Client: My nanobody covers a patch of helices and loops, mixing hydrophobic and charged side chains, on a gamma-glutamylcyclotransferase AIG2-like domain-containing protein from unclassified Acidobacteriota.

The target is: MSRASEKLFVYGTLRRGHVLHSRLVKMNAKYLGSGRIGGALFDLGKYPGAFPSGSRRSRIHGELYELASPEDQLKALDRLEEYFPKRPRASLFVRRRATVHLNGGRRVRAWVYFLPKRPSKAQMIAGDDYSKPGRARS

The starting binder is: QVKLEESGGGLVQAGGSLRLSCAASGRPFGLRSMGWFRQTPGKERELVAAIRYIDGITHYADSVKGRFTISRDNAKSTVYLQMNSLKPEDTAVYYCAAAYSLTDPAYWGPGTQVTVSS

Predicted starting complex, target first:
Amino acid sequence: MSRASEKLFVYGTLRRGHVLHSRLVKMNAKYLGSGRIGGALFDLGKYPGAFPSGSRRSRIHGELYELASPEDQLKALDRLEEYFPKRPRASLFVRRRATVHLNGGRRVRAWVYFLPKRPSKAQMIAGDDYSKPGRARS
Amino acid sequence: QVKLEESGGGLVQAGGSLRLSCAASGRPFGLRSMGWFRQTPGKERELVAAIRYIDGITHYADSVKGRFTISRDNAKSTVYLQMNSLKPEDTAVYYCAAAYSLTDPAYWGPGTQVTVSS
């Protein structure tokens, strides 16, 4: 039960075609397909960040991956995303589970790196998709 | 592609101070921090100090806490390392870096020598 594989949803620089995707390849994360999560996606100038919203209808586009060795893989991702579990207020991102809506209507639970608080100055990304033209400028 | 230009290195007596500067140009996506690493011959570069772009949160190596201060200007294009109470063991080449995370530097300056004489 507790050894079941974990899933990761990525919406920004870890996605295919983006600058940090090689980190998922190097850790052997397996691509499972495209999906969406609820929340708001912000342009932070050099990378995006999502903030959760339980009542928002916005759908952040991203990619789902399988983590077959989640203890080690999540430790590496936590280091990369600067998630400090004992000090979340100093963290760049915090890791939370969220429901991912897959193409074809299936739903799965996955880990997602969210901003620890809603940015006051950043613009939301139009269309909720970091990979599409029309991202907000900084 | 990021270009990093360092200044402020040199020779100083123990107990003295130096201020390093690093100007960055270029805007690759994914970079989250700038900082300073240092290297002595035969060793790997080690983190000295870093500052995150988005929130200004700083991180310091234990060996420099209380003596070194990293800061940035409001435009976030230049970072500074104020080095006080310098010791001979601080002697190293200091590299400015722009990084995806504290443990994942991506771009480096050419380095500047800091030499602390006893």
């Amino acid at each position: 039960m507790s050894r079941a594989s974990e899933k990761l949803f990525v919406y920004g620089t870890l996605r295919r075609g983006h600058v940090l995707h090689s980190r998922l390849v190097k850790m052997n994360a397996k691509y499972l397909g495209s999906g969406r999560i609820g929340g708001a996606l912000f342009d932070l100038g050099k990378y995006p960040g999502a903030f959760p919203s339980g009542s928002r209808r916005s759908r952040i586009h991203g990619e789902l991956y399988e983590l077959a060795s989640p203890e080690d893989q999540l430790k590496a991702l936590d280091r990369l995303e600067e998630y400090f579990p004992k000090r979340p207020r100093a963290s760049l991102f915090v890791r939370r589970r969220a429901t991912v809506h897959l193409n074809g209507g299936r739903r799965v639970r996955a880990w997602v790196y969210f901003l620890p608080k809603r940015p006051s100055k950043a613009q939301m990304i139009a269309g909720d998709d970091y990979s599409k033209p029309g991202r907000a400028r900084s | 592609q990021v270009k990093l230009e360092e200044s402020g290195g040199g020779l100083v007596q123990a107990g003295g101070s130096l201020r390093l500067s690093c100007a960055a140009s270029g805007r690759p996506f994914g970079l989250r921090s700038m900082g300073w690493f240092r290297q002595t011959p035969g060793k790997e570069r080690e983190l000295v100090a870093a500052i995150r772009y988005i929130d200004g949160i700083t991180h310091y190596a234990d060996s420099v806490k209380g003596r070194f201060t990293i800061s940035r200007d409001n435009a976030k294009s230049t970072v500074y390392l104020q080095m006080n109470s310098l010791k001979p063991e601080d002697t190293a080449v200091y590299y400015c870096a722009a990084a995806y995370s504290l443990t994942d530097p991506a771009y480096w300056g050419p380095g500047t020598q800091v030499t602390v004489s006893s």

Consultant: Every structure here is modelled, and every binding outcome is a prediction, not a measurement. Numbering is sequential along each chain. Mutations are in the binder, and each candidate is compared with the best design so far.

Client: CDR1's F29 rests against target K46 and R135, and CDR2's Y53 against K46. How do F to V at position 29 and Y to R at position 53 change affinity?

Consultant: They probably lower it, and no reliable pose emerges. Losing aromatic packing or bringing a positive charge near K46 could be responsible.

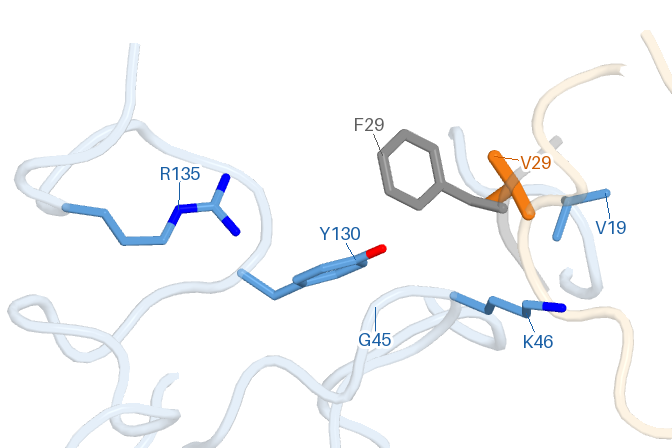
F to V at position 29 near target K46 and R135, with the old side chain gray, the new orange and target residues blue. Here and below, any dashes link polar atoms that lie close in one sampled model; the text goes by what most predictions agree on, which may be fewer bonds.

Client: CDR3's Y100 lies against target V19 and L20. Is binding lower or higher after Y to L at position 100?

Consultant: Much lower, the prediction says, with no dependable pose. Leucine is hydrophobic too, so the site may need tyrosine's reach or flat ring.

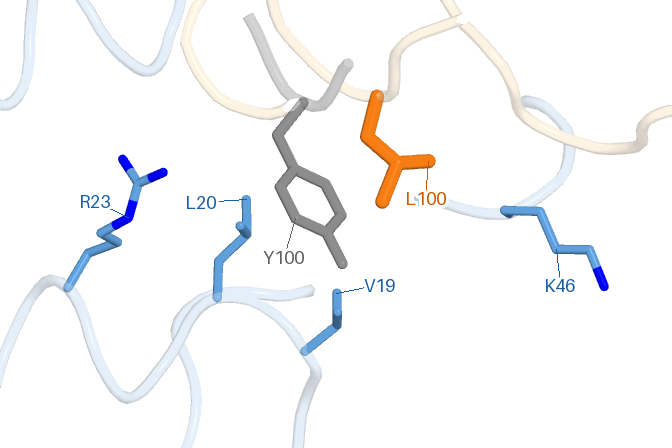
Y to L at position 100, with target V19, L20 and R23.

Client: Nearby, binder D104 forms a salt bridge with target R23. Would Y to R at position 100 plus D to L at position 104 hurt the grip?

Consultant: Yes, predicted binding weakens greatly, and the pose is uncertain. Both ring and salt-bridging acid disappear, so I can't divide the blame.

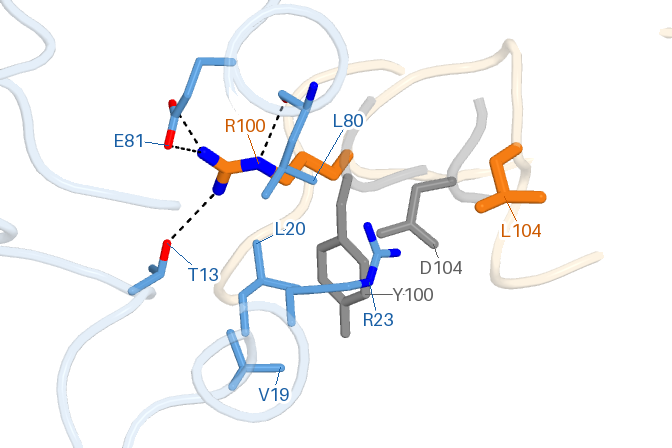
Y to R at position 100 and D to L at position 104, with target L20 and R23.

Client: In CDR1, G30 hydrogen-bonds backbone to backbone with target K46, and S33 grazes E82. With G to L at position 30 and S to R at position 33, is binding less or more avid?

Consultant: Far less avid in the model, with no convincing placement. Either larger side chain might crowd the interface.

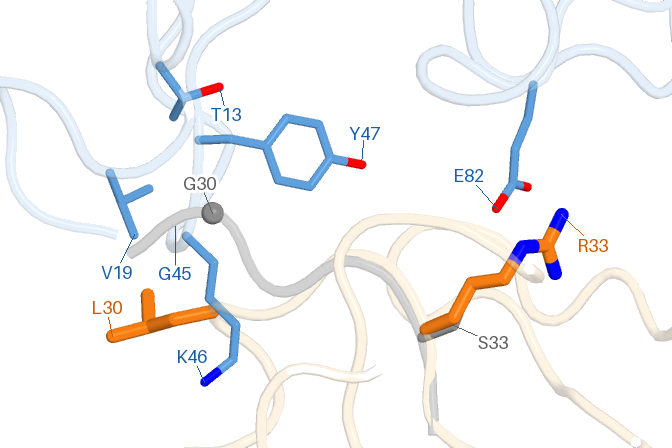
G to L at position 30 and S to R at position 33, overlaid on the earlier pose near target K46 and E82.

Client: CDR2's I57 sits against target A90. Would I to Y at position 57 make any difference?

Consultant: Yes, predicted binding is stronger. Tyrosine keeps the A90 contact and adds a hydrogen bond to target R87, which isoleucine's side chain cannot make. That likely explains the gain, and this becomes the best design so far.

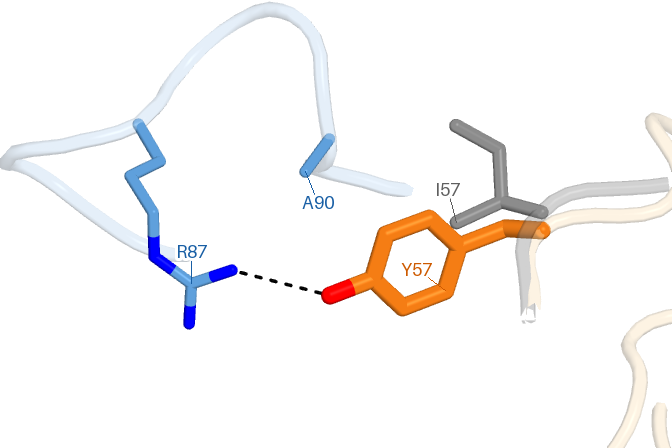
I to Y at position 57, with target R87 and A90.

Client: CDR2's R52 forms a salt bridge with target E82, hydrogen-bonds to A90's backbone and touches L92. Should R to Y at position 52 go into affinity maturation?

Consultant: No; it seems to undermine predicted binding severely, leaving no trustworthy pose. Tyrosine presumably cannot replace arginine's pairing of positive charge and hydrogen bonding.

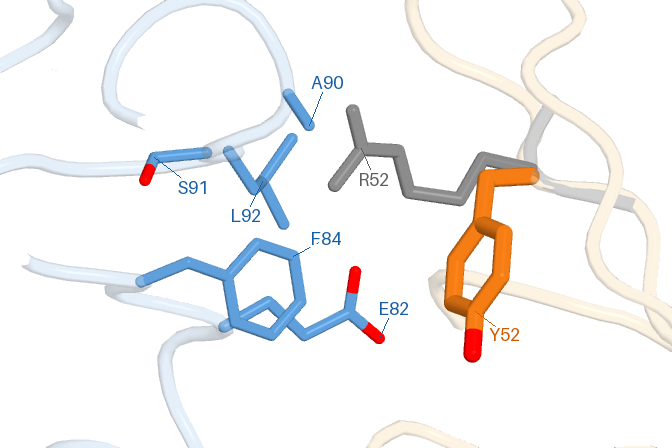
R to Y at position 52, overlaid on the earlier pose near target E82, A90 and L92.

Client: CDR1's R32 lies against target Y47 and L92, hydrogen-bonds to L80's backbone and pairs with E81. How does R to F at position 32 change affinity?

Consultant: It probably lowers it sharply, and the pose is unresolved. Phenylalanine offers packing but neither polar interaction, which suggests those matter.

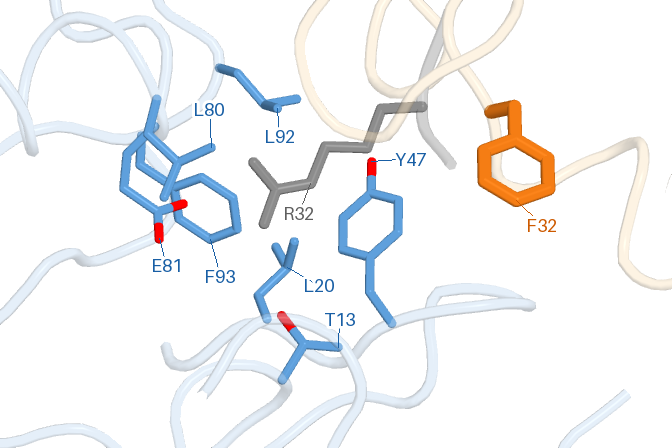
R to F at position 32, overlaid on the earlier pose near target Y47, L80 and E81.

Client: Binder Y57 now touches target R87 and A90. Is binding lower or higher after Y to V at position 57?

Consultant: Lower, as modelled. Valine loses the R87 hydrogen bond and only brushes A90, while binder L102 stops packing against target E82. Reach and a polar tip appear useful, so Y57 stays.

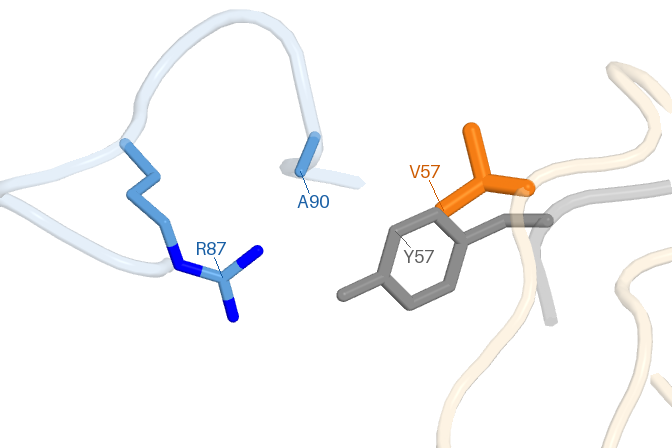
Y to V at position 57, with target R87 and A90.

Client: In the best design so far, F29 leans on target R137. Would F to H at position 29 hurt the grip?

Consultant: No, predicted binding holds about steady. Histidine only skims target V19, K46 and Y130, so the R137 contact looks dispensable. Without a gain, F29 stays.

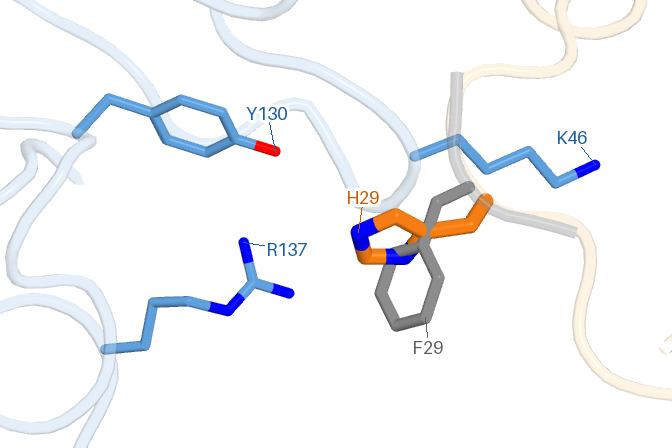
F to H at position 29, with target K46, Y130 and R137.

Client: CDR1's P28 grazes target K46. Does P to L at position 28 make binding less or more avid?

Consultant: About equally avid, by prediction. Leucine settles against K46, but the extra contact apparently adds little, and it isn't adopted here.

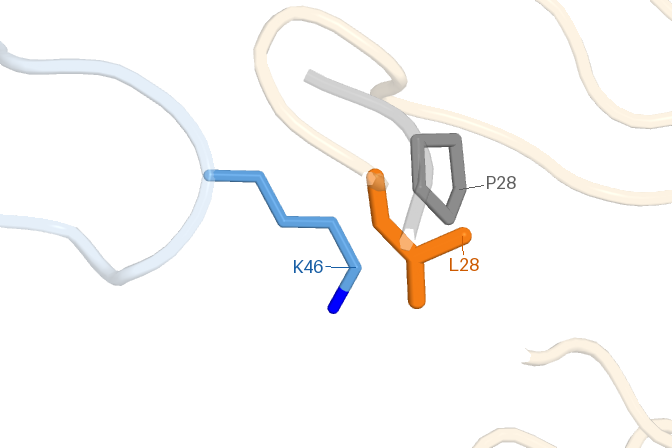
P to L at position 28, with target K46.

Client: F29 touches target R137, and Y100 covers V19, L20 and R23. Would F to Y at position 29 with Y to D at position 100 bind any differently?

Consultant: Yes, far more weakly in the model. Y29 just brushes target V19, G45 and K46. D100 keeps L20 and forms a salt bridge with R23, but loses V19. I suspect the missing ring, given the earlier leucine result, though neither mutation is isolated.

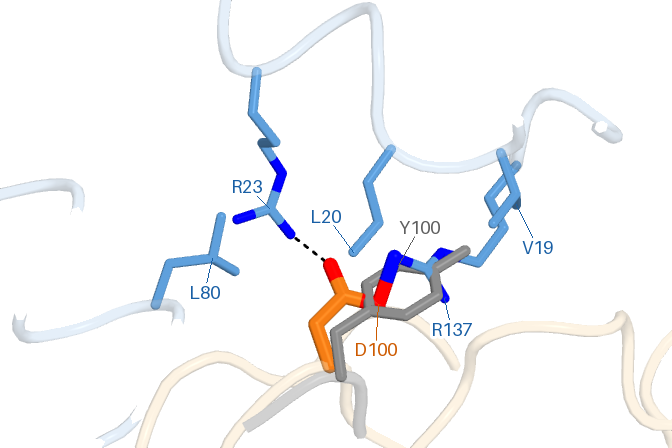
Y to D at position 100, with target V19, L20 and R23.

Client: P28 grazes target K46, and CDR2's I54 lightly touches L44, Y47 and L92. Should P to L at position 28 with I to S at position 54 go into maturation?

Consultant: No; predicted binding falls. L28 meets K46 again, and S54 hydrogen-bonds to target Y47. Since L28 alone is neutral, serine is the likely cause: this hydrophobic patch seems to prefer a nonpolar neighbour.

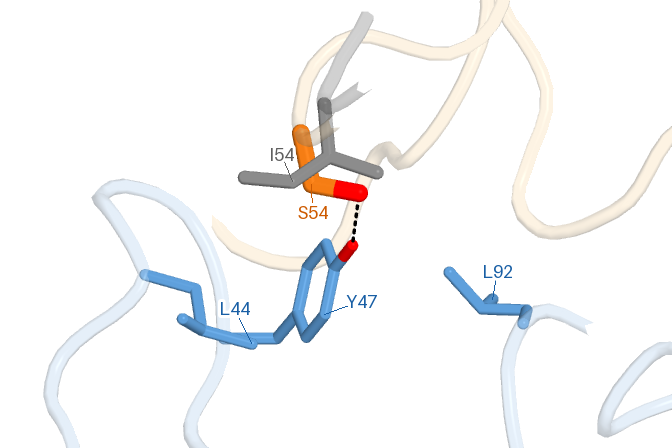
I to S at position 54, with target L44, Y47 and L92.

Client: CDR3's S101 nestles against target L80 and E82. How does S to N at position 101 change affinity?

Consultant: It probably lowers it greatly. Asparagine touches the same residues, so the contacts don't explain the drop; space may be tight.

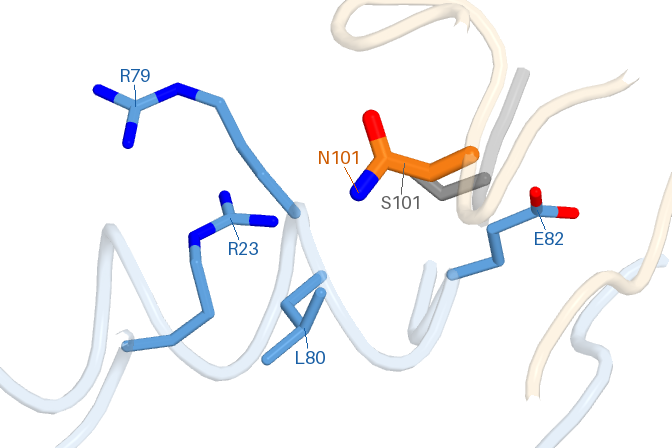
S to N at position 101, with target L80 and E82.

Client: P28 grazes target K46, while CDR3's P105 has no lasting target contact. Is binding lower or higher after P to L at position 28 and P to V at position 105?

Consultant: Higher, as predicted, and both mutations enter the best design so far. L28 rests on K46, V105 makes no stable contact, and binder L102 loses its packing against target E82. L28's neutrality alone points to V105 or the combination. The contacts don't say why; replacing proline might relax CDR3.

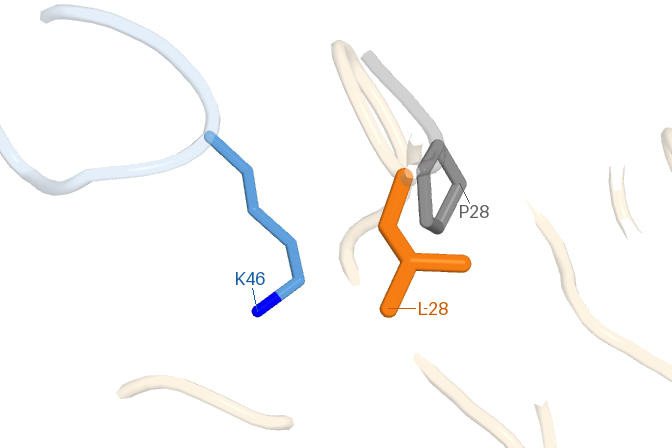
P to L at position 28, with target K46.

Client: F29 touches target R137, while D104 pairs with R23 and touches L80. Would F to L at position 29 with D to E at position 104 hurt the grip?

Consultant: Yes, it is expected to weaken binding. L29 lies against target K46 instead, and E104 keeps the salt bridge but loses L80. Either could be responsible, and neither is kept.

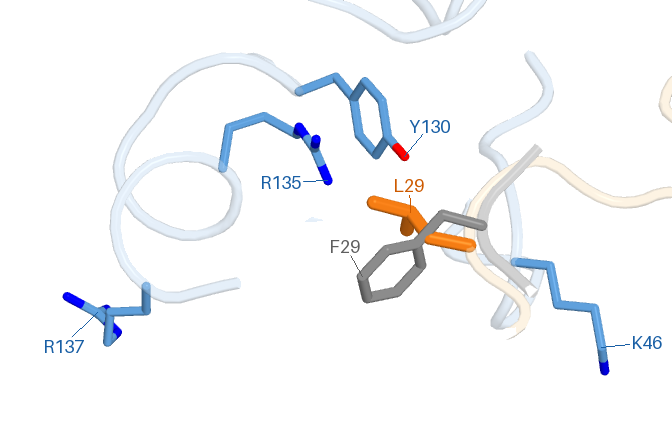
F to L at position 29, with target K46, R135 and R137.

Client: CDR1's L31 lightly touches target K46 and Y47. Does L to V at position 31 make binding less or more avid?

Consultant: More avid, by prediction, so it is kept. Valine makes the same faint contacts, leaving the gain unexplained; a smaller side chain may suit the loop's shape.

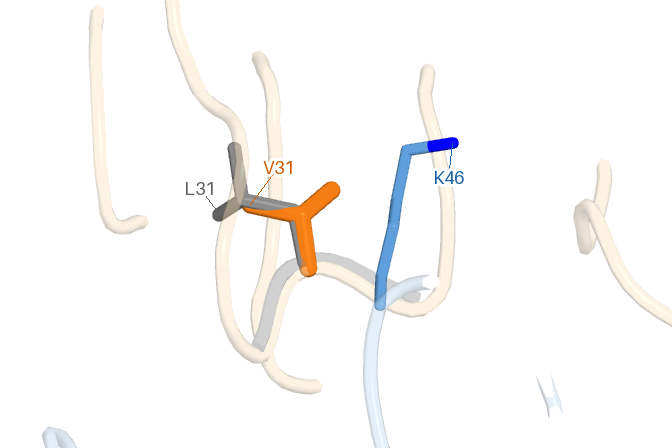
L to V at position 31, with target K46.

Client: Which design is best overall?

Consultant: That candidate, carrying L28, V31, Y57 and V105. Its predicted binding is far better than the start's, and its interface is modelled with confidence.

Its sequence is: QVKLEESGGGLVQAGGSLRLSCAASGRLFGVRSMGWFRQTPGKERELVAAIRYIDGYTHYADSVKGRFTISRDNAKSTVYLQMNSLKPEDTAVYYCAAAYSLTDVAYWGPGTQVTVSS

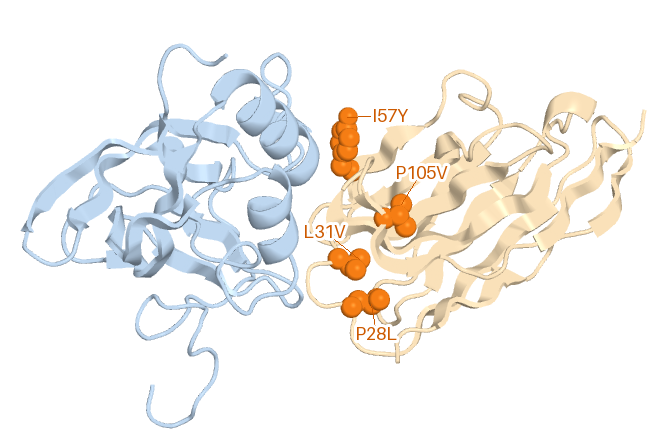
The final complex, with the target pale blue, the binder pale orange and side chains differing from the start as orange spheres.

Client: What does this target want from a binder?

Consultant: The predictions favor arginines at binder positions 32 and 52, facing target E81 and E82. They favor tyrosine at 100 over target V19, L20 and R23, tyrosine at 57 reaching R87, small serine at 101 and nonpolar isoleucine at 54. Valine suits 31 and, alongside L28, 105, perhaps through loop shape. The best design also retains binder G30 and L102, whose backbones bond to target K46 and E82, and D104 opposite R23, though none is tested alone.

They argue against aromatic replacements for those arginines, removing either tyrosine's ring, or enlarging 101. A new polar contact, as with S54 or D100, need not repay lost packing.